# Nanobody mutations at a sulfide:quinone oxidoreductase interface

The target was sulfide:quinone oxidoreductase from Aquamicrobium, possibly a single domain of the protein. The site comprised a strand, the loop preceding it and an adjacent helical surface.

Target sequence: MWPFSLFGQPRKVHINLRHERFATANQIRPEDIPMLAEQGYAAVICVRPDNEQPNQPTFEEIAGEARKHGMKAFYIPVSSVPTVDQAERFKKVMANIDGPVLGYCRSGTRAAILYSLLER

Starting nanobody: QVQLQESGGGLVQAGGSLKLSCTASGLTSSVTVLGWFRQIARKKREFVASINLIDGTTNYLDSVKGRFIISRDDAKNTLYLQMNSLKPEDTAVYYCAALERDRSGNTIILTQYWGQGTQVTVSS

Predicted complex (target, then binder):
């Protein structure tokens, strides 16, 4: 039986626009970075702690590829509910980026919650 | 559905040239970028070149700038990669890629399609 992913099976990234400068996505992989750069993203924010699941790309794998494409990468890992300190760090990161930013975790939910704390 | 098939790979001496082709079918107006990636043995797949179908902008990996030229023939639905001044470091499996962007309200789905790959081997 032939695995679908070995013969050009499409790779999908699901992006939800939250603000003109911020969007959220499910887990990305290093091979997604060139197309995210092509879409105009200036930075990614990894909200997913490393080692949550097998075969999960590490933050450093993502950051390494981002650097090759002129994209900044930041690590703000949230295990469950974002803390005030994490929200303040997120605010500072957003202030230092000119252009649209993509926040990601497993499904995008933690990144969306983190962003929603700025609006309060 | 987007389907991509590469051809034109082979063995070439260092300093030589090859032209890769990628025949595409099922391209819709939602496909906004075509490109080439390569996988060097035991390394991760790396970006080589792209062409934006909306504005014609091209982008290249720094190490291939000035040596590789991406182009397309709309009448044949074919993407090309002209590879000049080839080096042993360029030895890889070369993949054609297409990026489809679908937007519905505040949801965007980016879909990246891949071909099967064509081997390029550059001997010294």
């Amino acid at each position: 039986m032939w695995p679908f992913s070995l013969f050009g099976q499409p790779r999908k990234v699901h992006i939800n626009l939250r603000h003109e400068r911020f969007a959220t996505a499910n887990q990305i992989r290093p091979e997604d970075i060139p197309m995210l750069a092509e879409q105009g993203y200036a930075a990614v924010i990894c909200v997913r702690p490393d080692n949550e699941q097998p075969n999960q790309p590490t933050f450093e794998e993502i950051a390494g590829e981002a650097r090759k494409h002129g994209m900044k990468a930041f690590y703000i890992p949230v295990s469950s509910v974002p803390t005030v300190d994490q929200a303040e760090r997120f605010k500072k990161v957003m202030a230092n980026i000119d252009g649209p930013v993509l926040g990601y975790c497993r499904s995008g939910t933690r990144a969306a919650i983190l962003y929603s704390l700025l609006e309060r | 559905q987007v389907q991509l098939q590469e051809s034109g790979g082979g063995l070439v001496q260092a300093g030589g040239s090859l032209k890769l082709s990628c025949t595409a079918s099922g391209l819709t107006s939602s496909v906004t970028v075509l490109g080439w990636f390569r996988q060097i043995a035991r390394k991760k797949r790396e970006f080589v070149a792209s062409i934006n179908l909306i504005d014609g902008t091209t982008n290249y990996l720094d190490s291939v700038k000035g040596r590789f030229i991406i182009s397309r023939d709309d009448a044949k639905n074919t993407l090309y990669l002209q590879m000049n001044s080839l080096k042993p470091e360029d030895t890889a499996v070369y993949y054609c890629a297409a990026l489809e962007r679908d937007r519905s309200g505040n949801t965007i789905i980016l879909t990246q399609y891949w071909g099967q790959g064509t081997q390029v081997t550059v001997s010294s």

Residues are numbered sequentially along each chain, not by an antibody scheme. Initially, binder CDR3 residues 106, 108, 110 and 112 formed backbone hydrogen bonds with target Leu17, Ile15, Val13 and Arg11, respectively. CDR1, CDR2 and framework residues met the helices around target Pro34 and Glu38.

All structures and binding outcomes were computed, and none was tested experimentally. Each variant was compared with the parent sequence, the best design up to that point. Mutations always refer to the binder.

## 1. Arg103Tyr, Ile108Phe, Ile109Asp

Predicted affinity after Arg103Tyr, Ile108Phe and Ile109Asp in CDR3 was greatly reduced. Tyr103, like the arginine, only grazed target Leu17. Phe108 added packing on target Ile15, while Asp109 formed a salt bridge with target Lys12 and replaced packing on His14 with a hydrogen bond. Binder Asn106 and Thr111 lost packing on target Leu17 and Lys12, respectively. The new polar bonds may not have repaid the cost of desolvating a carboxylate.

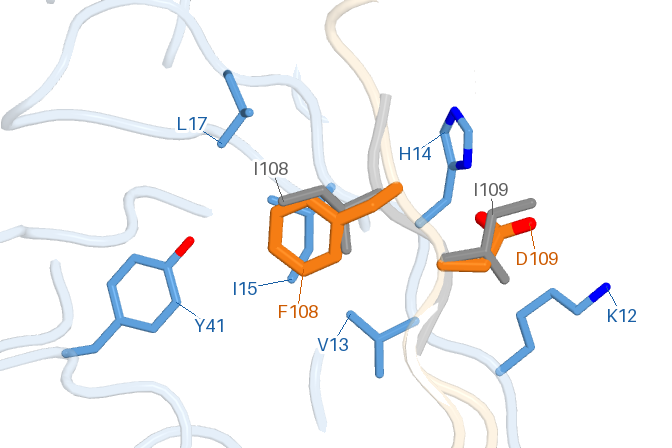
Ile108Phe and Ile109Asp near target Lys12, His14, Ile15 and Leu17, with old side chains gray, new ones orange and target residues blue. The close-ups each come from a single predicted structure, whose polar contacts are dashed; some don't hold up in repeat predictions, and the text doesn't count them.

## 2. Ile108Thr, Ile109Glu

In terms of predicted binding, Ile108Thr with Ile109Glu was a step backward from the parent sequence. Thr108 kept its backbone bond but, being smaller and polar, no longer packed on target Leu17. Glu109 retained its packing and added a salt bridge to target Lys12 and a hydrogen bond to His14, which apparently did not compensate.

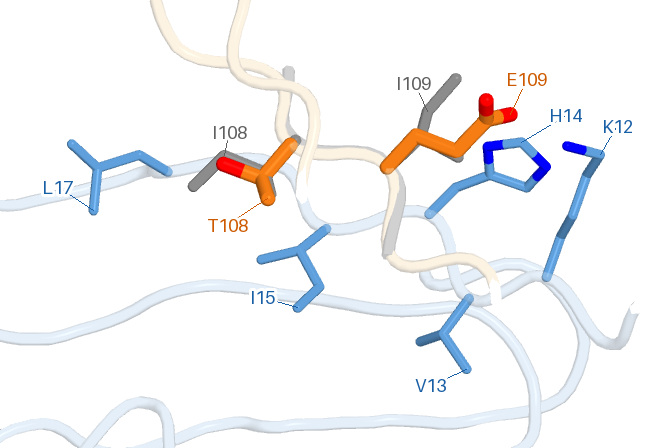
Ile108Thr and Ile109Glu beside target Lys12, His14, Ile15 and Leu17.

## 3. Ile109Val, Gln112Ile

With Ile109Val and Gln112Ile installed, the nanobody was predicted to be a superior binder. Val109 preserved packing on target Lys12 and His14. Ile112 gave up a hydrogen bond to the target Glu31 backbone, but packed on Arg11 as well as Met35. Both new side chains are nonpolar and β-branched, which may suit an extended strand. This variant became the parent sequence.

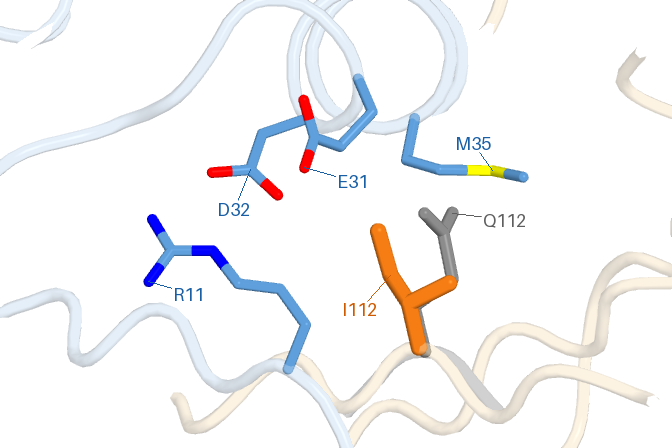
Gln112Ile among target Arg11, Glu31, Asp32 and Met35.

## 4. Asp102Glu, Thr107Ile

As a result of Asp102Glu and Thr107Ile, predicted affinity was neither gained nor lost. CDR3 position 102 had no stable target contact with either side chain. Ile107 lost the hydrogen bond to target Asn16 and only brushed Ile15 and Asn16, suggesting that this bond contributed little. The parent sequence was retained.

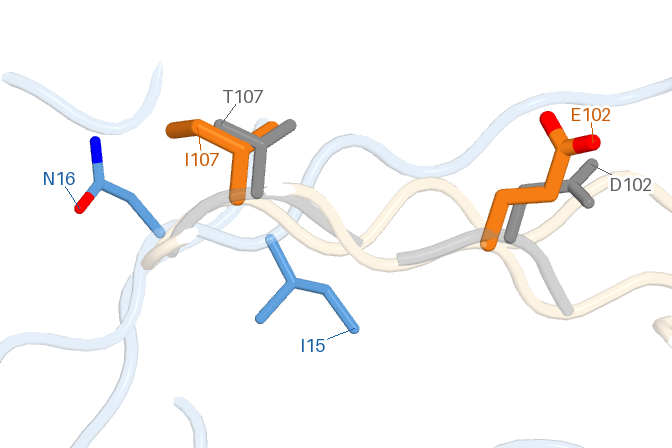
Thr107Ile and Asp102Glu, shown with target Ile15 and Asn16.

## 5. Leu99Ile, Ile108Tyr, Leu110Gln

Modelled binding by the Leu99Ile, Ile108Tyr and Leu110Gln variant resembled that of the parent sequence. Ile99, in CDR3, still packed on target Met35. Tyr108 added packing on target Ile15 and Gln39 and hydrogen bonds to Gln39 and Tyr41. Gln110, however, exchanged packing on Ile15 and Gln39 for Met35. Gains and losses may have cancelled, and the mutations were not kept.

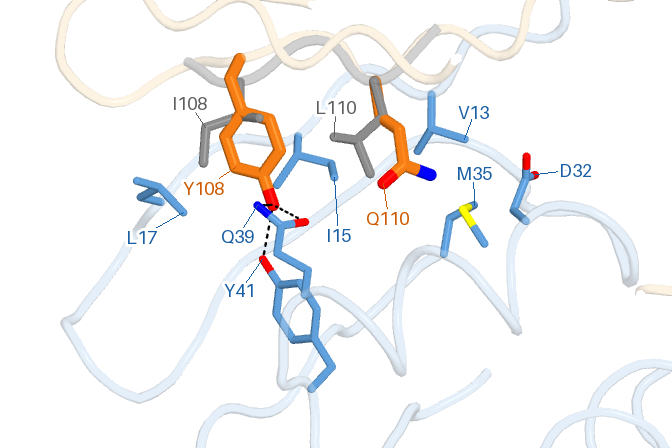
Ile108Tyr and Leu110Gln near target Ile15, Met35, Gln39 and Tyr41.

## 6. Leu99Trp, Ile108Trp, Tyr113Val

The predicted change in binding for Leu99Trp, Ile108Trp and Tyr113Val was a large decrease. Trp99 reached target Pro34 and the Glu31 backbone, whereas Trp108 gained no new partner. Val113, in CDR3, lost the tyrosine's packing on target Pro10. Neighbouring contacts also shifted, so both added bulk and loss of the tyrosine ring were plausible causes.

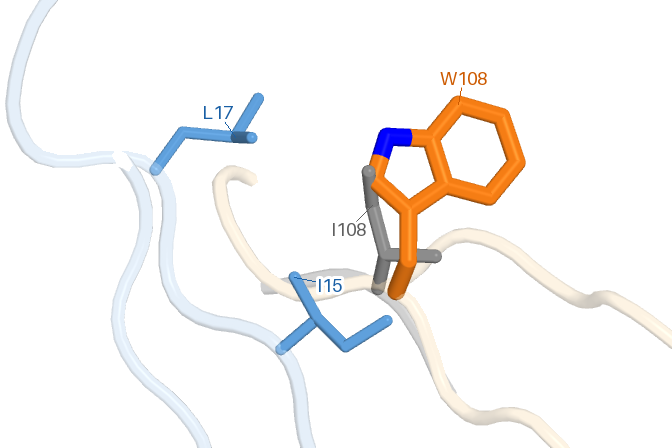
Ile108Trp against target Ile15 and Leu17.

## 7. Ile108Thr, Ile112Trp

Computed affinity after Ile108Thr and Ile112Trp was reduced. Thr108 again lost packing on target Leu17. Trp112 gained a hydrogen bond to target Asp32 but no longer packed on Arg11. Binder Val33 and Phe37 also lost helix contacts, possibly because the large indole altered the fit.

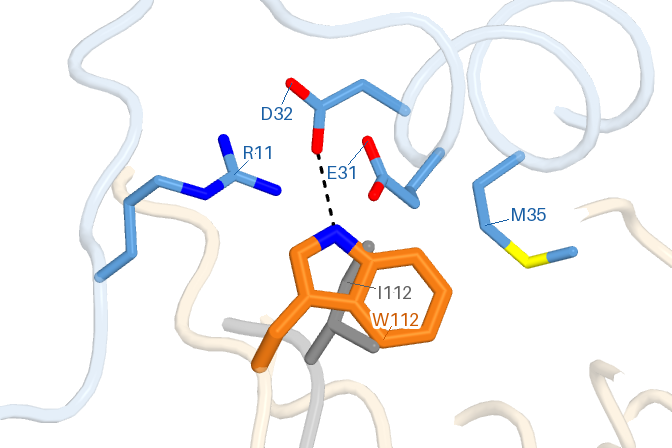
Ile112Trp near target Arg11, Glu31, Asp32 and Met35.

## 8. Asn52Ser, Thr111Pro

For predicted binding, Asn52Ser with Thr111Pro was a major setback, and the complex could not be modelled reliably. In the parent sequence, CDR2 Asn52 hydrogen-bonded to target Glu38, and CDR3 Thr111 bonded to and packed on target Lys12. Serine may have been too short, or proline may have distorted the paired strand.

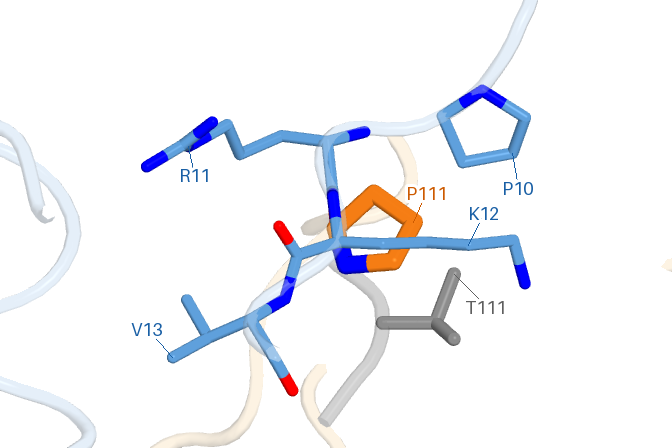
Thr111Pro, overlaid on the parent pose, beside target Pro10, Arg11, Lys12 and Val13.

## 9. Asn106Leu, Thr107Leu

With Asn106Leu and Thr107Leu installed, the nanobody was predicted to be an equivalent binder. Leu106 reproduced the asparagine's backbone bond and packing with target Leu17. Leu107 lost the hydrogen bond to target Asn16 and made only marginal contacts. Extra hydrophobicity appeared to offer little here, and the parent sequence stood.

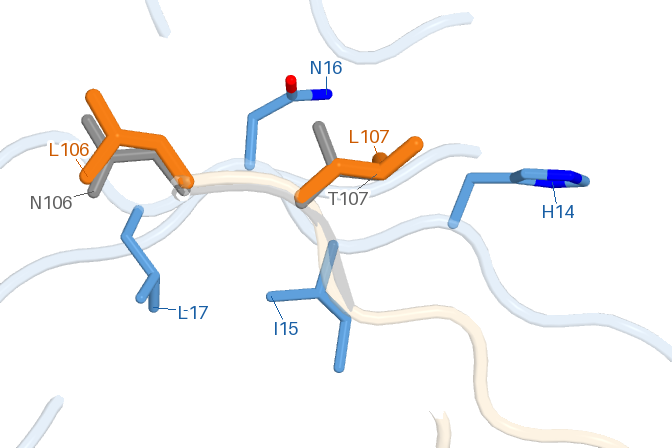
Asn106Leu and Thr107Leu along target His14, Ile15, Asn16 and Leu17.

## 10. Val33Leu, Leu99Asn

As a result of Val33Leu and Leu99Asn, predicted affinity was gained. The longer Leu33, in CDR1, packed on target Pro34 in addition to Met35 and Glu38, while Asn99 maintained contact with Met35. Binder Leu110 gained packing on target Met35 and Leu36, although binder Phe37 and Ile112 lost some helix contacts. Better coverage of the nonpolar helix face was a plausible cause, but neither mutation was tested alone. Both were carried forward.

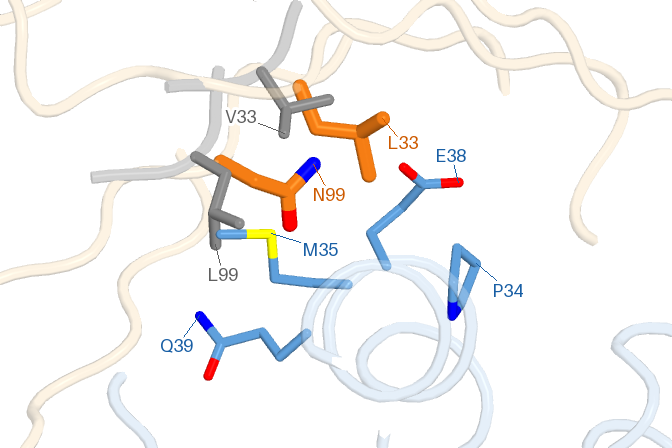
Val33Leu and Leu99Asn facing target Pro34, Met35, Glu38 and Gln39.

## 11. Ile112Leu, Tyr113Ala

Modelled binding by the Ile112Leu and Tyr113Ala variant trailed far behind that of the parent sequence, and its placement on the target was uncertain. Ile112 had bonded to the target Arg11 backbone and packed on Glu31 and Asp32, while Tyr113 had covered target Pro10. Removing both the β-branch and the ring may have loosened this end of CDR3.

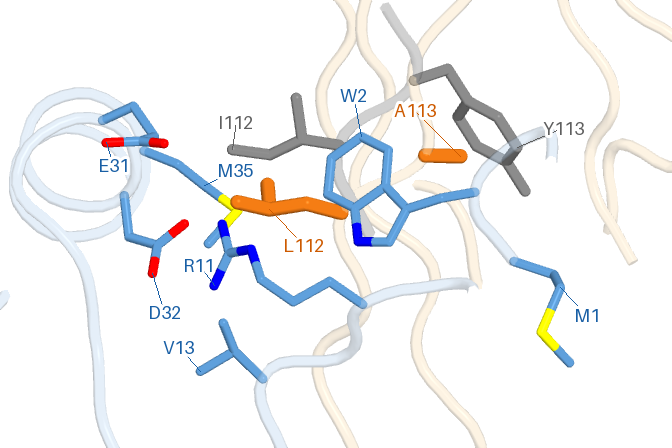
Ile112Leu and Tyr113Ala near target Arg11, Glu31, Asp32 and Met35.

## 12. Thr32Lys, Asp102Glu, Thr107Ile

The predicted change in binding for Thr32Lys, Asp102Glu and Thr107Ile was an increase. In CDR1, Lys32 packed on target Met35, which the shorter threonine had only grazed. Binder Arg101 also gained Met35 packing, although Ile112 lost its backbone bond. Glu102 and Ile107 behaved as in variant 4, where they were neutral on an earlier parent sequence. Lys32 was therefore the likely contributor, perhaps through its long aliphatic segment. All three mutations were retained.

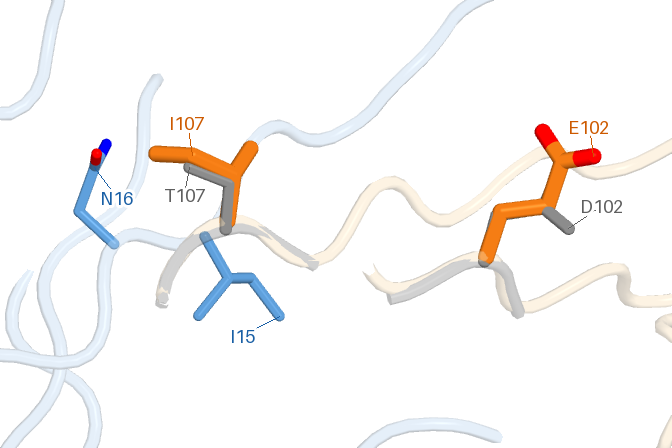
Thr107Ile and Asp102Glu, drawn with target Ile15 and Asn16.

## 13. Leu33Thr, Ile112Gln

Predicted affinity after Leu33Thr and Ile112Gln was reduced. Thr33 gained a hydrogen bond to target Glu38 but lost packing on Pro34 and Met35. Gln112 restored the backbone bond to target Arg11 and shifted from Glu31 and Asp32 to Met35. Binder Lys32 and Arg101 both lost their Met35 contacts. The added hydrogen bonds apparently did not offset the lost packing.

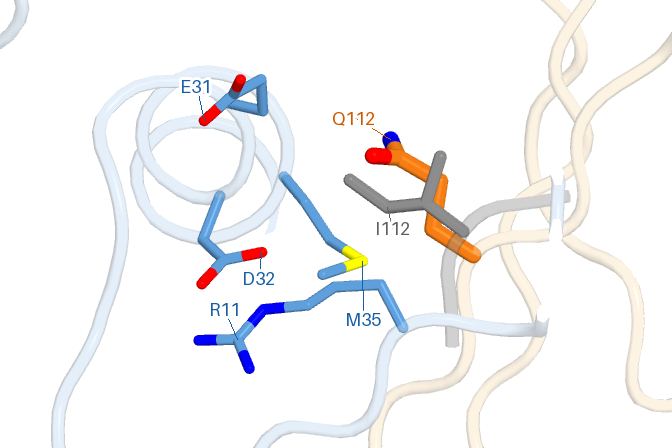
Ile112Gln beside target Arg11, Glu31, Asp32 and Met35.

## 14. Arg101Pro, Ile107Trp

In terms of predicted binding, Arg101Pro with Ile107Trp was a large step backward. Pro101, in CDR3, still touched target Met35 but lost the arginine's packing and hydrogen bond with Gln39. Trp107 packed on target His14, Ile15 and Asn16, yet its neighbours Asn106 and Ile108 lost packing. Either the rigid proline or the bulky tryptophan could have disturbed the loop.

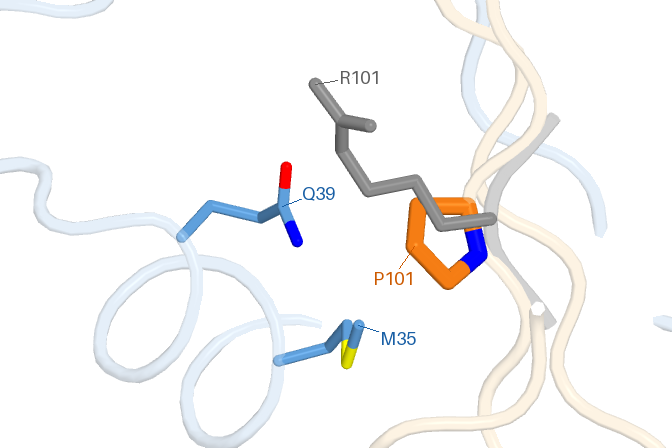
Arg101Pro next to target Met35 and Gln39.

## 15. Val109Pro, Ile112Arg

With Val109Pro and Ile112Arg installed, the nanobody was predicted to be a far inferior binder, with no dependable bound structure. Val109 had packed on target Lys12 and His14, and Ile112 on Glu31 and Asp32. Proline, which lacks a backbone NH and fits strands poorly, may have disrupted pairing. Any attraction between Arg112 and the nearby target acids did not rescue the variant.

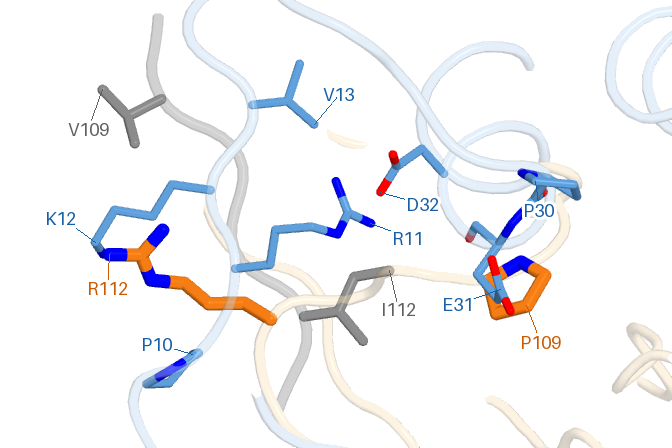
Val109Pro and Ile112Arg, overlaid on the parent pose, near target Arg11, Lys12, Glu31 and Asp32.

## 16. Arg101Asp, Asn106Lys, Thr111Val

As a result of Arg101Asp, Asn106Lys and Thr111Val, predicted affinity fell sharply. The short Asp101 still hydrogen-bonded to target Gln39 but lost packing there and on Met35. Lys106 kept only its backbone bond to target Leu17. Val111, lacking a hydroxyl, packed on target Lys12 instead of hydrogen-bonding to it, and left Pro10. These losses may have accumulated.

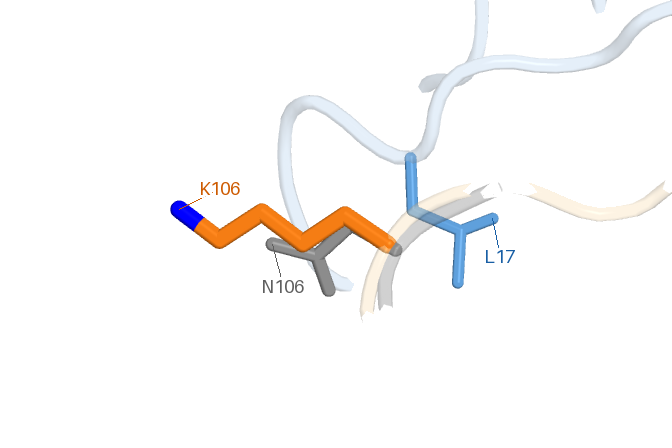
Asn106Lys beside target Leu17.

## 17. Leu33Gln, Val109Ile, Leu110Asp

Modelled binding by the Leu33Gln, Val109Ile and Leu110Asp variant fell far short of that of the parent sequence, and the pose changed. Gln33 made no stable target contact. Asp110 formed backbone bonds with target Val13 and Ile15 but lost all the leucine's packing. Ile109 moved from target Lys12 and His14 to Val13, Ile15, Met35 and Leu36. This suggested that the strand had rearranged to keep the carboxylate out of a nonpolar groove.

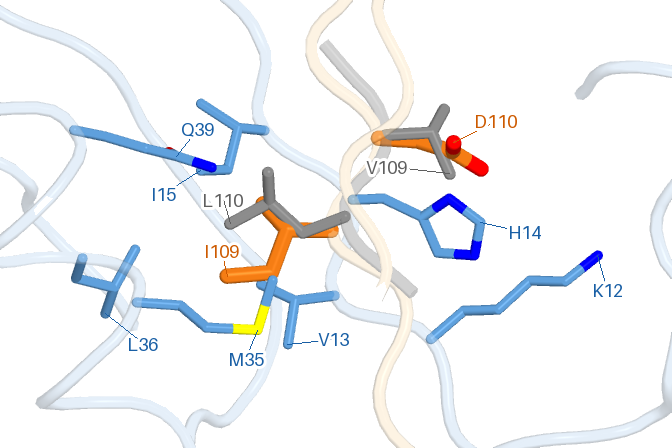
Leu110Asp and Val109Ile near target Val13, Ile15, Met35 and Leu36.

## Best design and preferences of the target

Variant 12 was the best overall, with a confidently modelled interface and far better predicted binding than the starting nanobody. It carried Thr32Lys, Val33Leu, Leu99Asn, Asp102Glu, Thr107Ile, Ile109Val and Gln112Ile.

Final sequence: QVQLQESGGGLVQAGGSLKLSCTASGLTSSVKLLGWFRQIARKKREFVASINLIDGTTNYLDSVKGRFIISRDDAKNTLYLQMNSLKPEDTAVYYCAANERERSGNIIVLTIYWGQGTQVTVSS

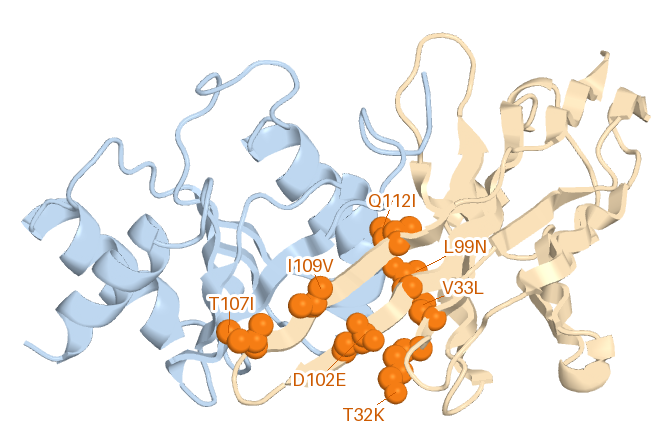
The final complex, with the target pale blue, the binder pale orange and side chains differing from the start as orange spheres.

The predictions favored a CDR3 strand paired with target Val13, Ile15 and Leu17 and bearing mostly aliphatic side chains. These were Ile108 on target Ile15 and Leu17, Val109 on Lys12 and His14, Leu110 between the strand and helix, and Ile112 against Glu31 and Asp32. Binder Thr111 supplied a hydroxyl for target Lys12, and Tyr113 a ring for Pro10.

On the helix, the models favored side chains long enough to cover target Pro34 and Met35, notably binder Leu33 and Lys32, supported by framework Phe37 and Phe47. Binder Arg101 and Asn52 provided hydrogen bonds to target Gln39 and Glu38, respectively. Positions 102 and 107 tolerated modest changes.

Most mutations were tested in combination, so individual penalties remain inferences. With that limit, the predictions argued against prolines in CDR3, acids at 109 or 110, threonine at 108, polar residues at 33, small residues at 113 and added tryptophans along the interface.